# Substitutions in a minibinder against a DUF4426 protein

An isoleucine sits on a β-strand of the target, a DUF4426 domain-containing protein from Pseudomonadota, just after a phenylalanine and a tyrosine. Its branched side chain offers a greasy surface, and the strand's backbone offers potential hydrogen-bond partners.

Target sequence: MKILFSSLLAISMLIGSSVQAQVPLLPDGETMLLTVFLKHDQTMNNSQRGELLEKTGFNDTFPPEGVEIVDHYVMMGIGQVIVLRMPPDHLRRVNVAIELGAWGAYQTEFYITYDLAEARRAAAAQ

The starting minibinder had 65 residues: an acidic N-terminal tail, then two helices joined by a loop.

Starting binder: HDDDDDDDDDDDEREAFVKVVEKQFDKPVKKFKKGAPDMSPDDVDMYEKQFYDNRDIVISEILSN

A model of the two together, with the target as the first chain:
Amino acid sequence: MKILFSSLLAISMLIGSSVQAQVPLLPDGETMLLTVFLKHDQTMNNSQRGELLEKTGFNDTFPPEGVEIVDHYVMMGIGQVIVLRMPPDHLRRVNVAIELGAWGAYQTEFYITYDLAEARRAAAAQ
Amino acid sequence: HDDDDDDDDDDDEREAFVKVVEKQFDKPVKKFKKGAPDMSPDDVDMYEKQFYDNRDIVISEILSN
Repeated sequence: MKILFSSLLAISMLIGSSVQAQVPLLPDGETMLLTVFLKHDQTMNNSQRGELLEKTGFNDTFPPEGVEIVDHYVMMGIGQVIVLRMPPDHLRRVNVAIELGAWGAYQTEFYITYDLAEARRAAAAQ
Repeated sequence: HDDDDDDDDDDDEREAFVKVVEKQFDKPVKKFKKGAPDMSPDDVDMYEKQFYDNRDIVISEILSN
């Protein structure tokens, strides 16, 4: 019966197949994700906010060069959420761009982000 | 058989994969810091902590801690 020893070899091949370490869980280590919250300042109305953003040119200059907007949402009652992709050494460019363009118009929070759904799909494919 | 019997051995494959994940997070942290020489120490600490918190989540969720 060829199946008895083939079963052991199949298990070994499956274990060997789990050496998918050659497929990195992170995108080659070259880029990262950052989530930026632009939260409404309750002391400011929409007209005041619009004046500040026009004065700074934020809507015309963001995102900085080398930074990609991956997703952009409005969260009703809170403000905007922007998911960005960039090389890690470009994170400072985002930080500066938000400080110069959006401070005063928004309260800002920054969260380094990892796409766990993609990581789980990659692991499950094993 | 003997070549893999001390290899029951999810432990060895898990440990190797964890090392790969850890190295993948070290490089972005170094690149971030190199690109931010004039960033405040509090901001650097905040982002560095977030990088390593994310690393720990990845290890926990994918590699079965």

All structures and outcomes here were computed, with each design judged at its predicted interface, and none was measured. Every mutant was made from, and compared with, the best design so far, called the parent sequence. Substitutions always refer to the binder.

## Y47E

Tyr47, in the binder's second helix, had no assignable contacts, because the starting design could not be placed reliably on the target. Glutamate here was predicted to impair binding. The mutant could not be placed either, so no contact explained the difference.

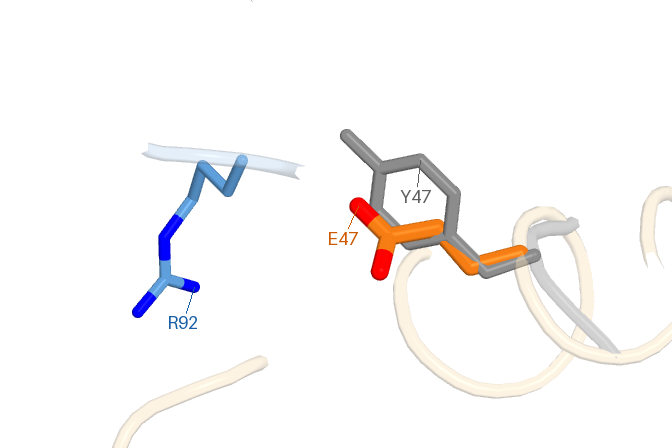
Y47E near target Arg92, with the old side chain gray, the new one orange and the target blue, as in all close-ups. Each close-up shows one of several predicted models, with close polar atoms joined by dashes; the text counts only contacts that most of the models share.

## F17M/Y47F

Phe17 in the first helix became methionine and Tyr47 became phenylalanine, again with no known contacts beforehand. The modelled interface improved, and this mutant became the parent sequence. A defined complex emerged, with Phe47 against target Leu91, Phe110 and Ile112, while Met17 made no consistent contact. Removing a hydroxyl plausibly suited this hydrophobic patch, as adding a charge had not, although neither substitution was tested alone.

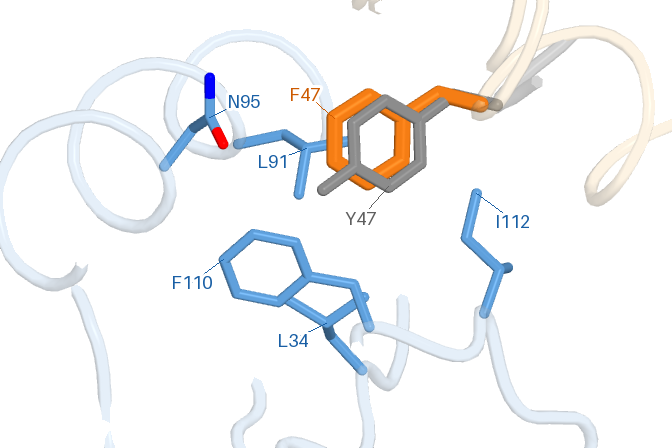
Y47F among target Leu34, Leu91, Asn95, Phe110 and Ile112.

## D38G/N54D

Asp38, in the binder's loop, formed a salt bridge with target Arg92, and Asn54 in the second helix hydrogen-bonded to the backbone of target Ile112. Predicted binding was sharply reduced, and the mutant had no dependable placement. Glycine cannot form the salt bridge and aspartate lacks asparagine's donor group, so either loss may have mattered.

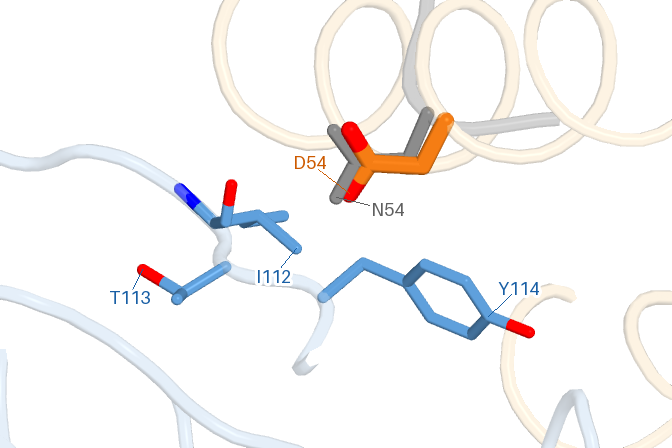
N54D beside target Ile112, Thr113 and Tyr114.

## D5P

Asp5 lay in the binder's tail, with no lasting hold on the target. Proline left predicted binding essentially unchanged, and the parent sequence was kept. Pro5 also made no regular contact. Binder Phe25 lost its contact with target Leu26, apparently at little cost.

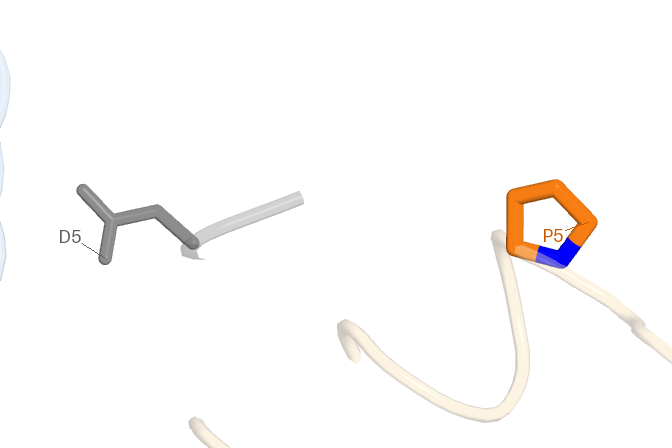
D5P, with no target residue close enough to be drawn.

## D38K/F47I

Binder Asp38 paired with target Arg92, while Phe47 covered target Leu91, Phe110 and Ile112. This mutant was predicted to weaken binding greatly, and its position became uncertain. Lysine would face the arginine with a like charge, and isoleucine might fill the patch less completely than a flat ring.

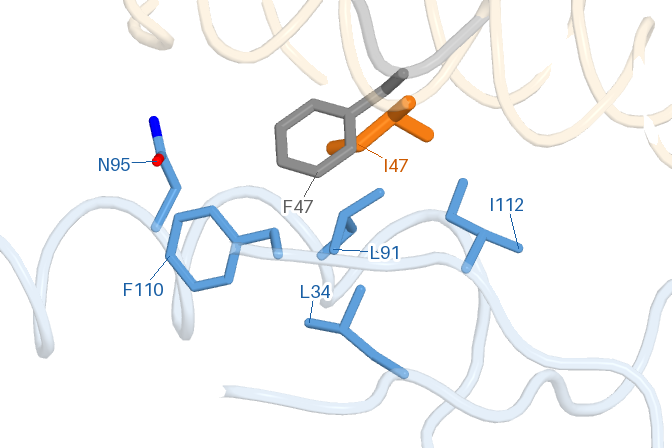
F47I among target Leu34, Leu91, Asn95, Phe110 and Ile112.

## Q24K/Q50N

Gln24 in the first helix rested against target Leu26. Gln50 in the second hydrogen-bonded to the backbone of target Phe110 and Ile112 and lay against Tyr111 and Ile112. The modelled interface deteriorated severely, leaving no trustworthy arrangement. Asparagine keeps the amide but is one carbon shorter and may not have reached the strand; Lys24 could also have contributed.

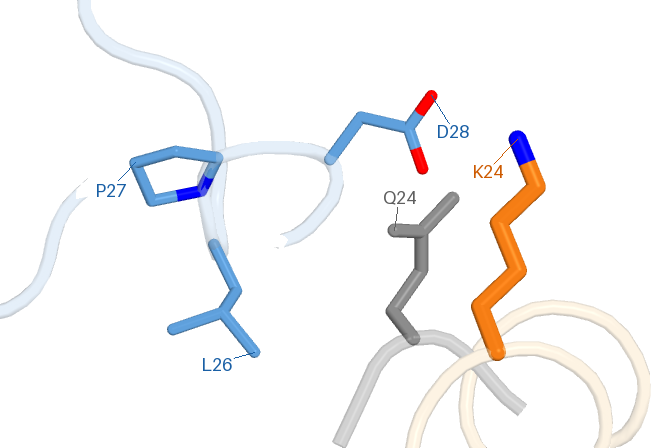
Q24K near target Leu26, Pro27 and Asp28.

## E22R/Q24D

In the first helix, Glu22 had no regular partner and Gln24 touched target Leu26. The pair of substitutions was predicted to impair binding heavily. No reliable complex formed in the model. Suspicion fell more on Asp24, which put a short, charged side chain beside a leucine, but the charge reversal at position 22 was not excluded.

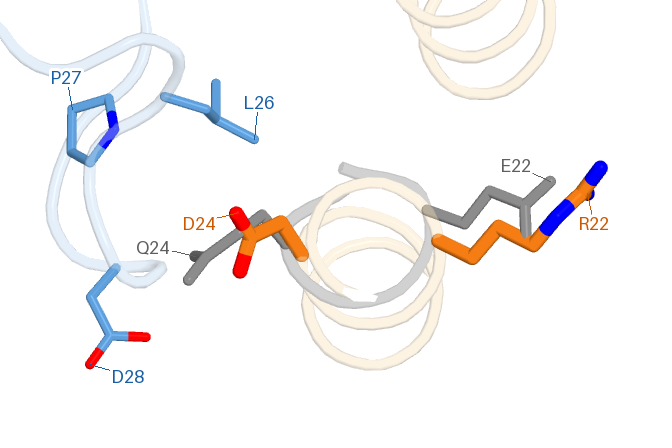
E22R/Q24D near target Leu26, Pro27 and Asp28.

## D6L

Asp6 was another tail residue without a consistent target contact. With leucine, predicted binding was about the same, and the parent sequence stayed. Leu6 found no partner, and binder Phe25 again left target Leu26. The tail seemed to lie outside the interface.

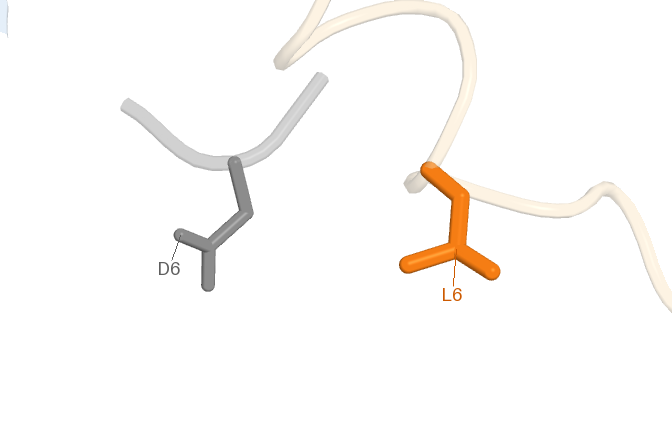
D6L, with no target residue within drawing range.

## P28I/G35W

Both positions lay in the first helix, where Pro28 met target Pro88 and Gly35 grazed target Asp89 and Arg92. Predicted binding fell steeply, and the binder could no longer be positioned with confidence. Tryptophan may have been too bulky for a spot where even glycine reached the target, though the effect of Ile28 was not separated.

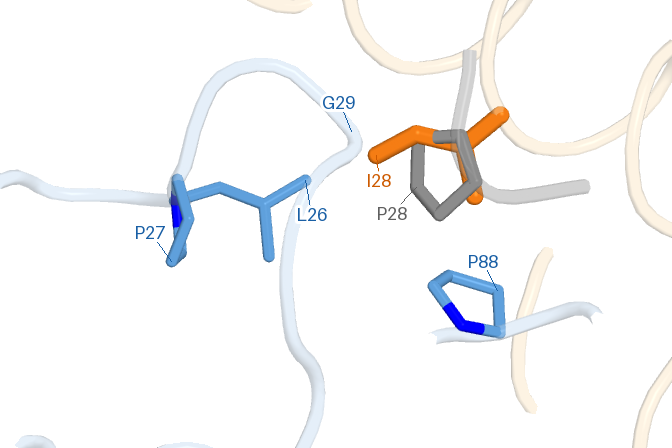
P28I near target Leu26, Pro27, Gly29 and Pro88.

## Q50V/E61A

Binder Gln50 hydrogen-bonded to the target strand at Phe110 and Ile112. Farther along the second helix, Glu61 touched target Leu116 and formed a salt bridge with Arg120. The modelled interface deteriorated badly, with no credible placement remaining. Neither valine nor alanine has a polar side chain, so two anchors were probably lost together.

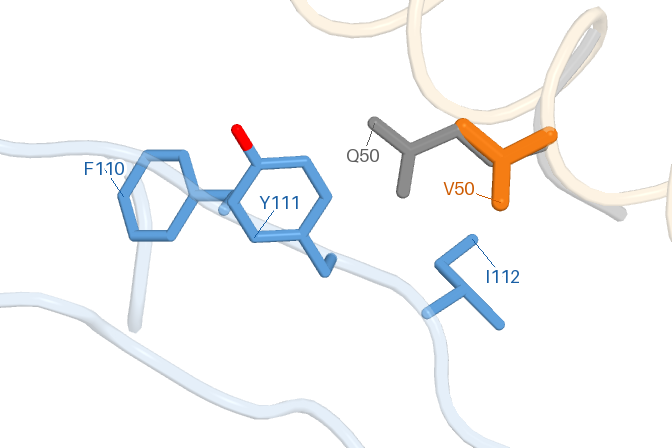
Q50V beside target Phe110, Tyr111 and Ile112.

## P28A

Binder Pro28, which lay against target Pro88, was changed alone to alanine. This was predicted to strengthen binding, and the mutant became the parent sequence.

Ala28 kept the Pro88 contact as the binder shifted. Binder Phe25 moved from target Leu26 to Tyr114, while Lys31 lost target Asp89 and Phe47 lost target Ile112. These exchanges did not obviously explain the gain. Proline lacks the backbone NH needed for helical hydrogen bonding, so removing it may have let the helix settle better.

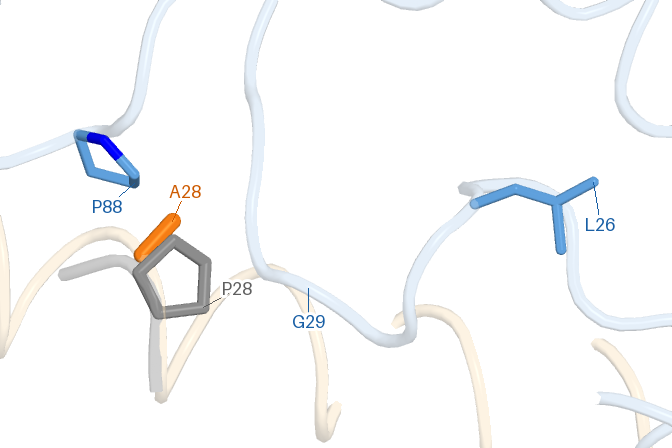
P28A near target Leu26, Gly29 and Pro88.

## Q24D

In the new parent sequence, Gln24 only brushed target Gly29 and Tyr114. Aspartate, introduced alone this time, greatly reduced predicted binding.

Asp24 gained a hydrogen bond and close contact with target Tyr114, and binder Lys31 regained target Asp89. However, binder Asp38 lost its salt bridge to target Arg92, and Asn54 no longer lay against the Ile112 side chain of the target. A local gain seems to have cost more elsewhere. An acid might also be unwelcome near target Asp28.

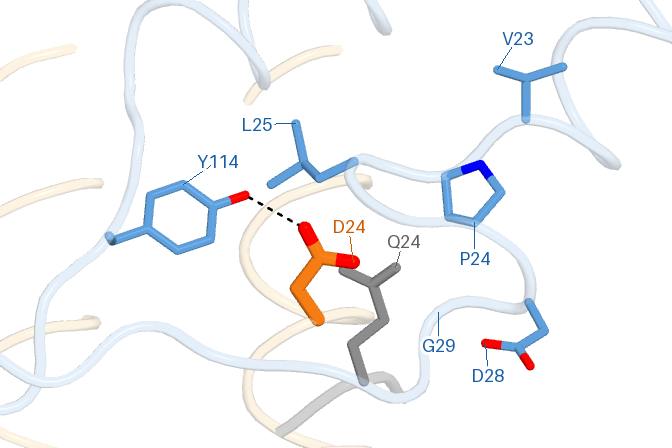
Q24D among target Val23, Pro24, Leu25, Asp28, Gly29 and Tyr114.

## E13H/F51V

Glu13 in the first helix had no stable target contact, whereas Phe51 in the second nestled against target Met32, Leu91 and Ile112. The mutant was predicted to bind far more weakly and could not be placed reliably. Valine probably left a gap in the hydrophobic cluster, although His13 was not tested separately.

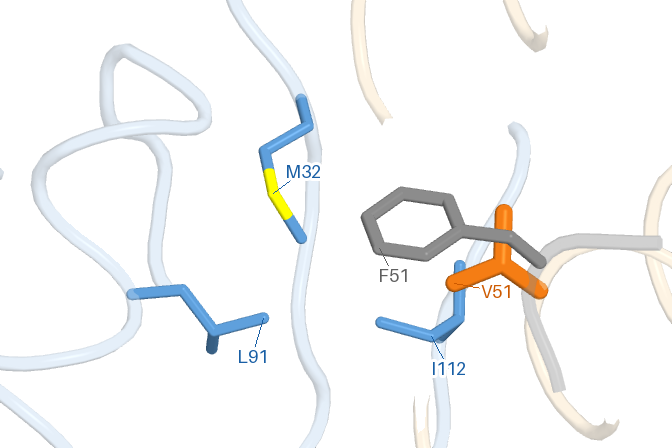
F51V beside target Met32, Leu91 and Ile112.

## M17I/N54T

Binder Met17 now touched target Ala123, and Asn54 both contacted target Ile112 and hydrogen-bonded to its backbone. Predicted binding hardly changed, so the parent sequence was retained.

The binder shifted, leaving Ile17 just in reach of target Pro24 and Thr54 against Ile112 without the hydrogen bond. Binder Lys27, Ala36 and Glu61 gained contacts with target Gly29, Arg92 and Arg120, respectively, the last a salt bridge, while Phe25 left target Tyr114. The Asn54 hydrogen bond thus appeared dispensable, or at least replaceable.

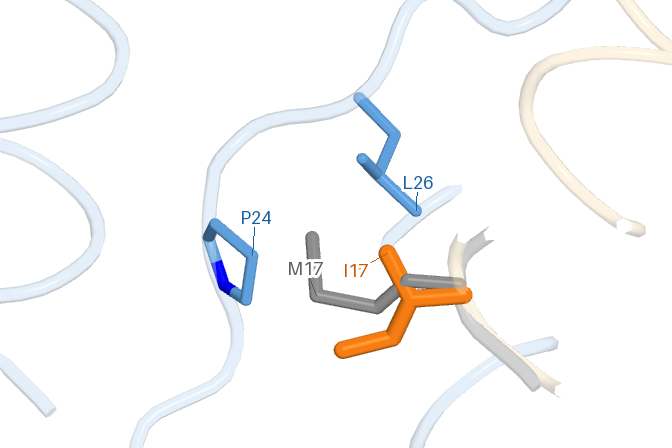
M17I near target Pro24 and Leu26.

## M17D/F32Y

In the first helix, Met17 contacted target Ala123 and Phe32 leaned on target Pro88 and Leu91. A large deterioration of the modelled interface followed, and the binder's placement became uncertain. Tyrosine may have pushed a hydroxyl into a nonpolar contact, and aspartate, a poor helix former, may have added to the damage.

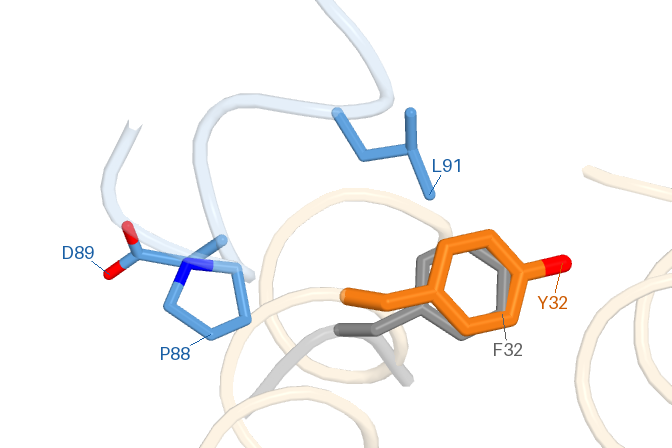
F32Y beside target Pro88, Asp89 and Leu91.

## F25M/G35K

Binder Phe25 lay against target Tyr114, and Gly35 lightly touched target Asp89 and Arg92. These substitutions were predicted to impair binding severely, and no convincing complex remained. Phe25 had lost contacts before without penalty, which pointed tentatively to Lys35: it added bulk, as tryptophan had, and a positive charge near Arg92.

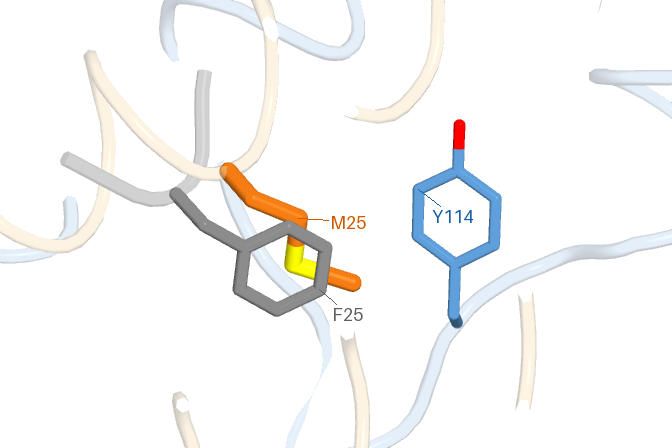
F25M beside target Tyr114.

## M17I/A28T

Binder Met17 touched target Ala123, and Ala28 touched target Pro88. Predicted binding was improved, making this mutant the parent sequence.

Thr28 kept the Pro88 contact, while Ile17 had no regular partner. As the binder shifted, its Val21 met target Leu26, Gln24 hydrogen-bonded to the backbone of target Pro27, and Ala36 reached target Arg92. Binder Phe25 lost target Tyr114, and Asn54 lost its backbone hydrogen bond. Better seating of the first helix was a plausible cause, but neither substitution could be credited alone.

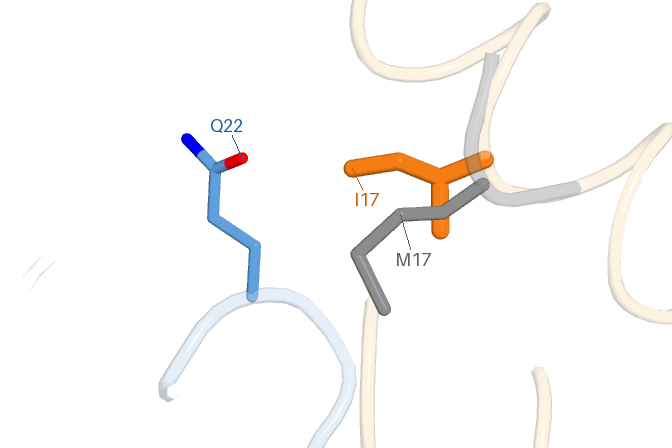
M17I near target Gln22.

## I17M/V58A

Binder Ile17 had no persistent contact, while Val58 in the second helix touched target Leu26, Pro27 and Tyr114. The modelled interface deteriorated markedly.

Ala58 kept only Tyr114, and Met17 reached target Val23. In the shifted complex, binder Phe25 gained target Pro27 and Asn54 gained Tyr114, but Gln24 lost its Pro27 hydrogen bond and its Gly29 contact. Alanine was probably too small to support the target loop, though Met17 may have shared responsibility.

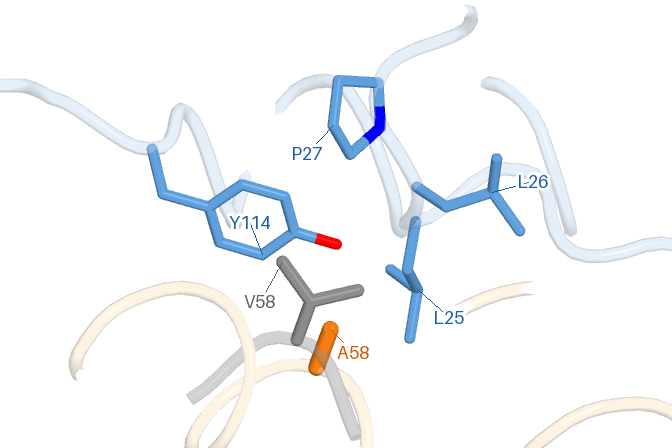
V58A among target Leu25, Leu26, Pro27 and Tyr114.

## I17M/V21I

In the first helix, Ile17 was without a steady partner and Val21 rested on target Leu26. This mutant was predicted to weaken binding substantially.

Met17 made no consistent contact and Ile21 kept Leu26, but the binder moved. Its Gln24 switched its hydrogen bond from the backbone of target Pro27 to that of Gly29 and now lay against Pro27 and Asp28, while Val58 lost target Leu26. The larger isoleucine may have crowded the loop. However, I17M was common to this mutant and the previous one, so it could have contributed to both losses.

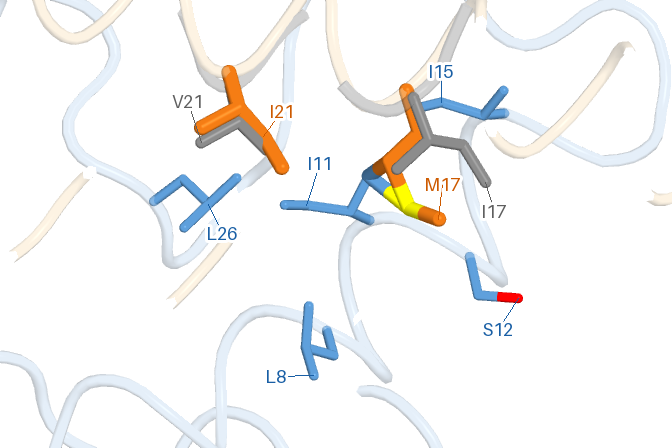
I17M/V21I with target Leu8, Ile11, Ser12, Ile15 and Leu26.

## What this target wants from a binder

The best design came from the M17I/A28T mutant and differed from the start by F17I/P28T/Y47F. Its modelled interface was far better than the starting one and was predicted with confidence.

Final binder: HDDDDDDDDDDDEREAIVKVVEKQFDKTVKKFKKGAPDMSPDDVDMFEKQFYDNRDIVISEILSN

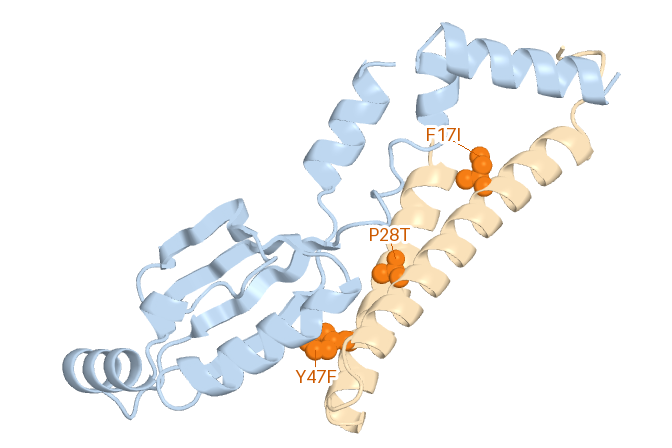
The final complex, with the target pale blue, the binder pale orange and side chains that differ from the start as orange spheres.

The predictions favored a hydrophobic center, with binder Phe32, Phe47 and Phe51 gathered around target Leu91 and reaching Pro88, Met32, Phe110 and Ile112. A second nonpolar group, binder Val21, Ile57, Val58 and Ile62, met target Leu25, Leu26, Pro27 and Tyr114. At binder position 28, facing target Pro88, alanine was preferred to proline, and threonine did better still when paired with Ile17.

Around these patches, the models favored polar side chains of suitable reach and charge. Binder Gln50 and Gln24 bonded to the target backbone, and Asp43 to target Asn95. Binder Asp38, Glu61 and Lys31 formed salt bridges with target Arg92, Arg120 and Glu30, respectively. Tail positions 5 and 6 tolerated change, and position 54 could do without its hydrogen bond.

The predictions most directly disfavored acidic residues at binder positions 24 and 47. On the weaker evidence of paired substitutions, they also argued against shrinking Phe47, Phe51 or Val58, adding a hydroxyl to Phe32, enlarging Gly35 or Val21, shortening Gln50, and removing the charges of Asp38 or Glu61.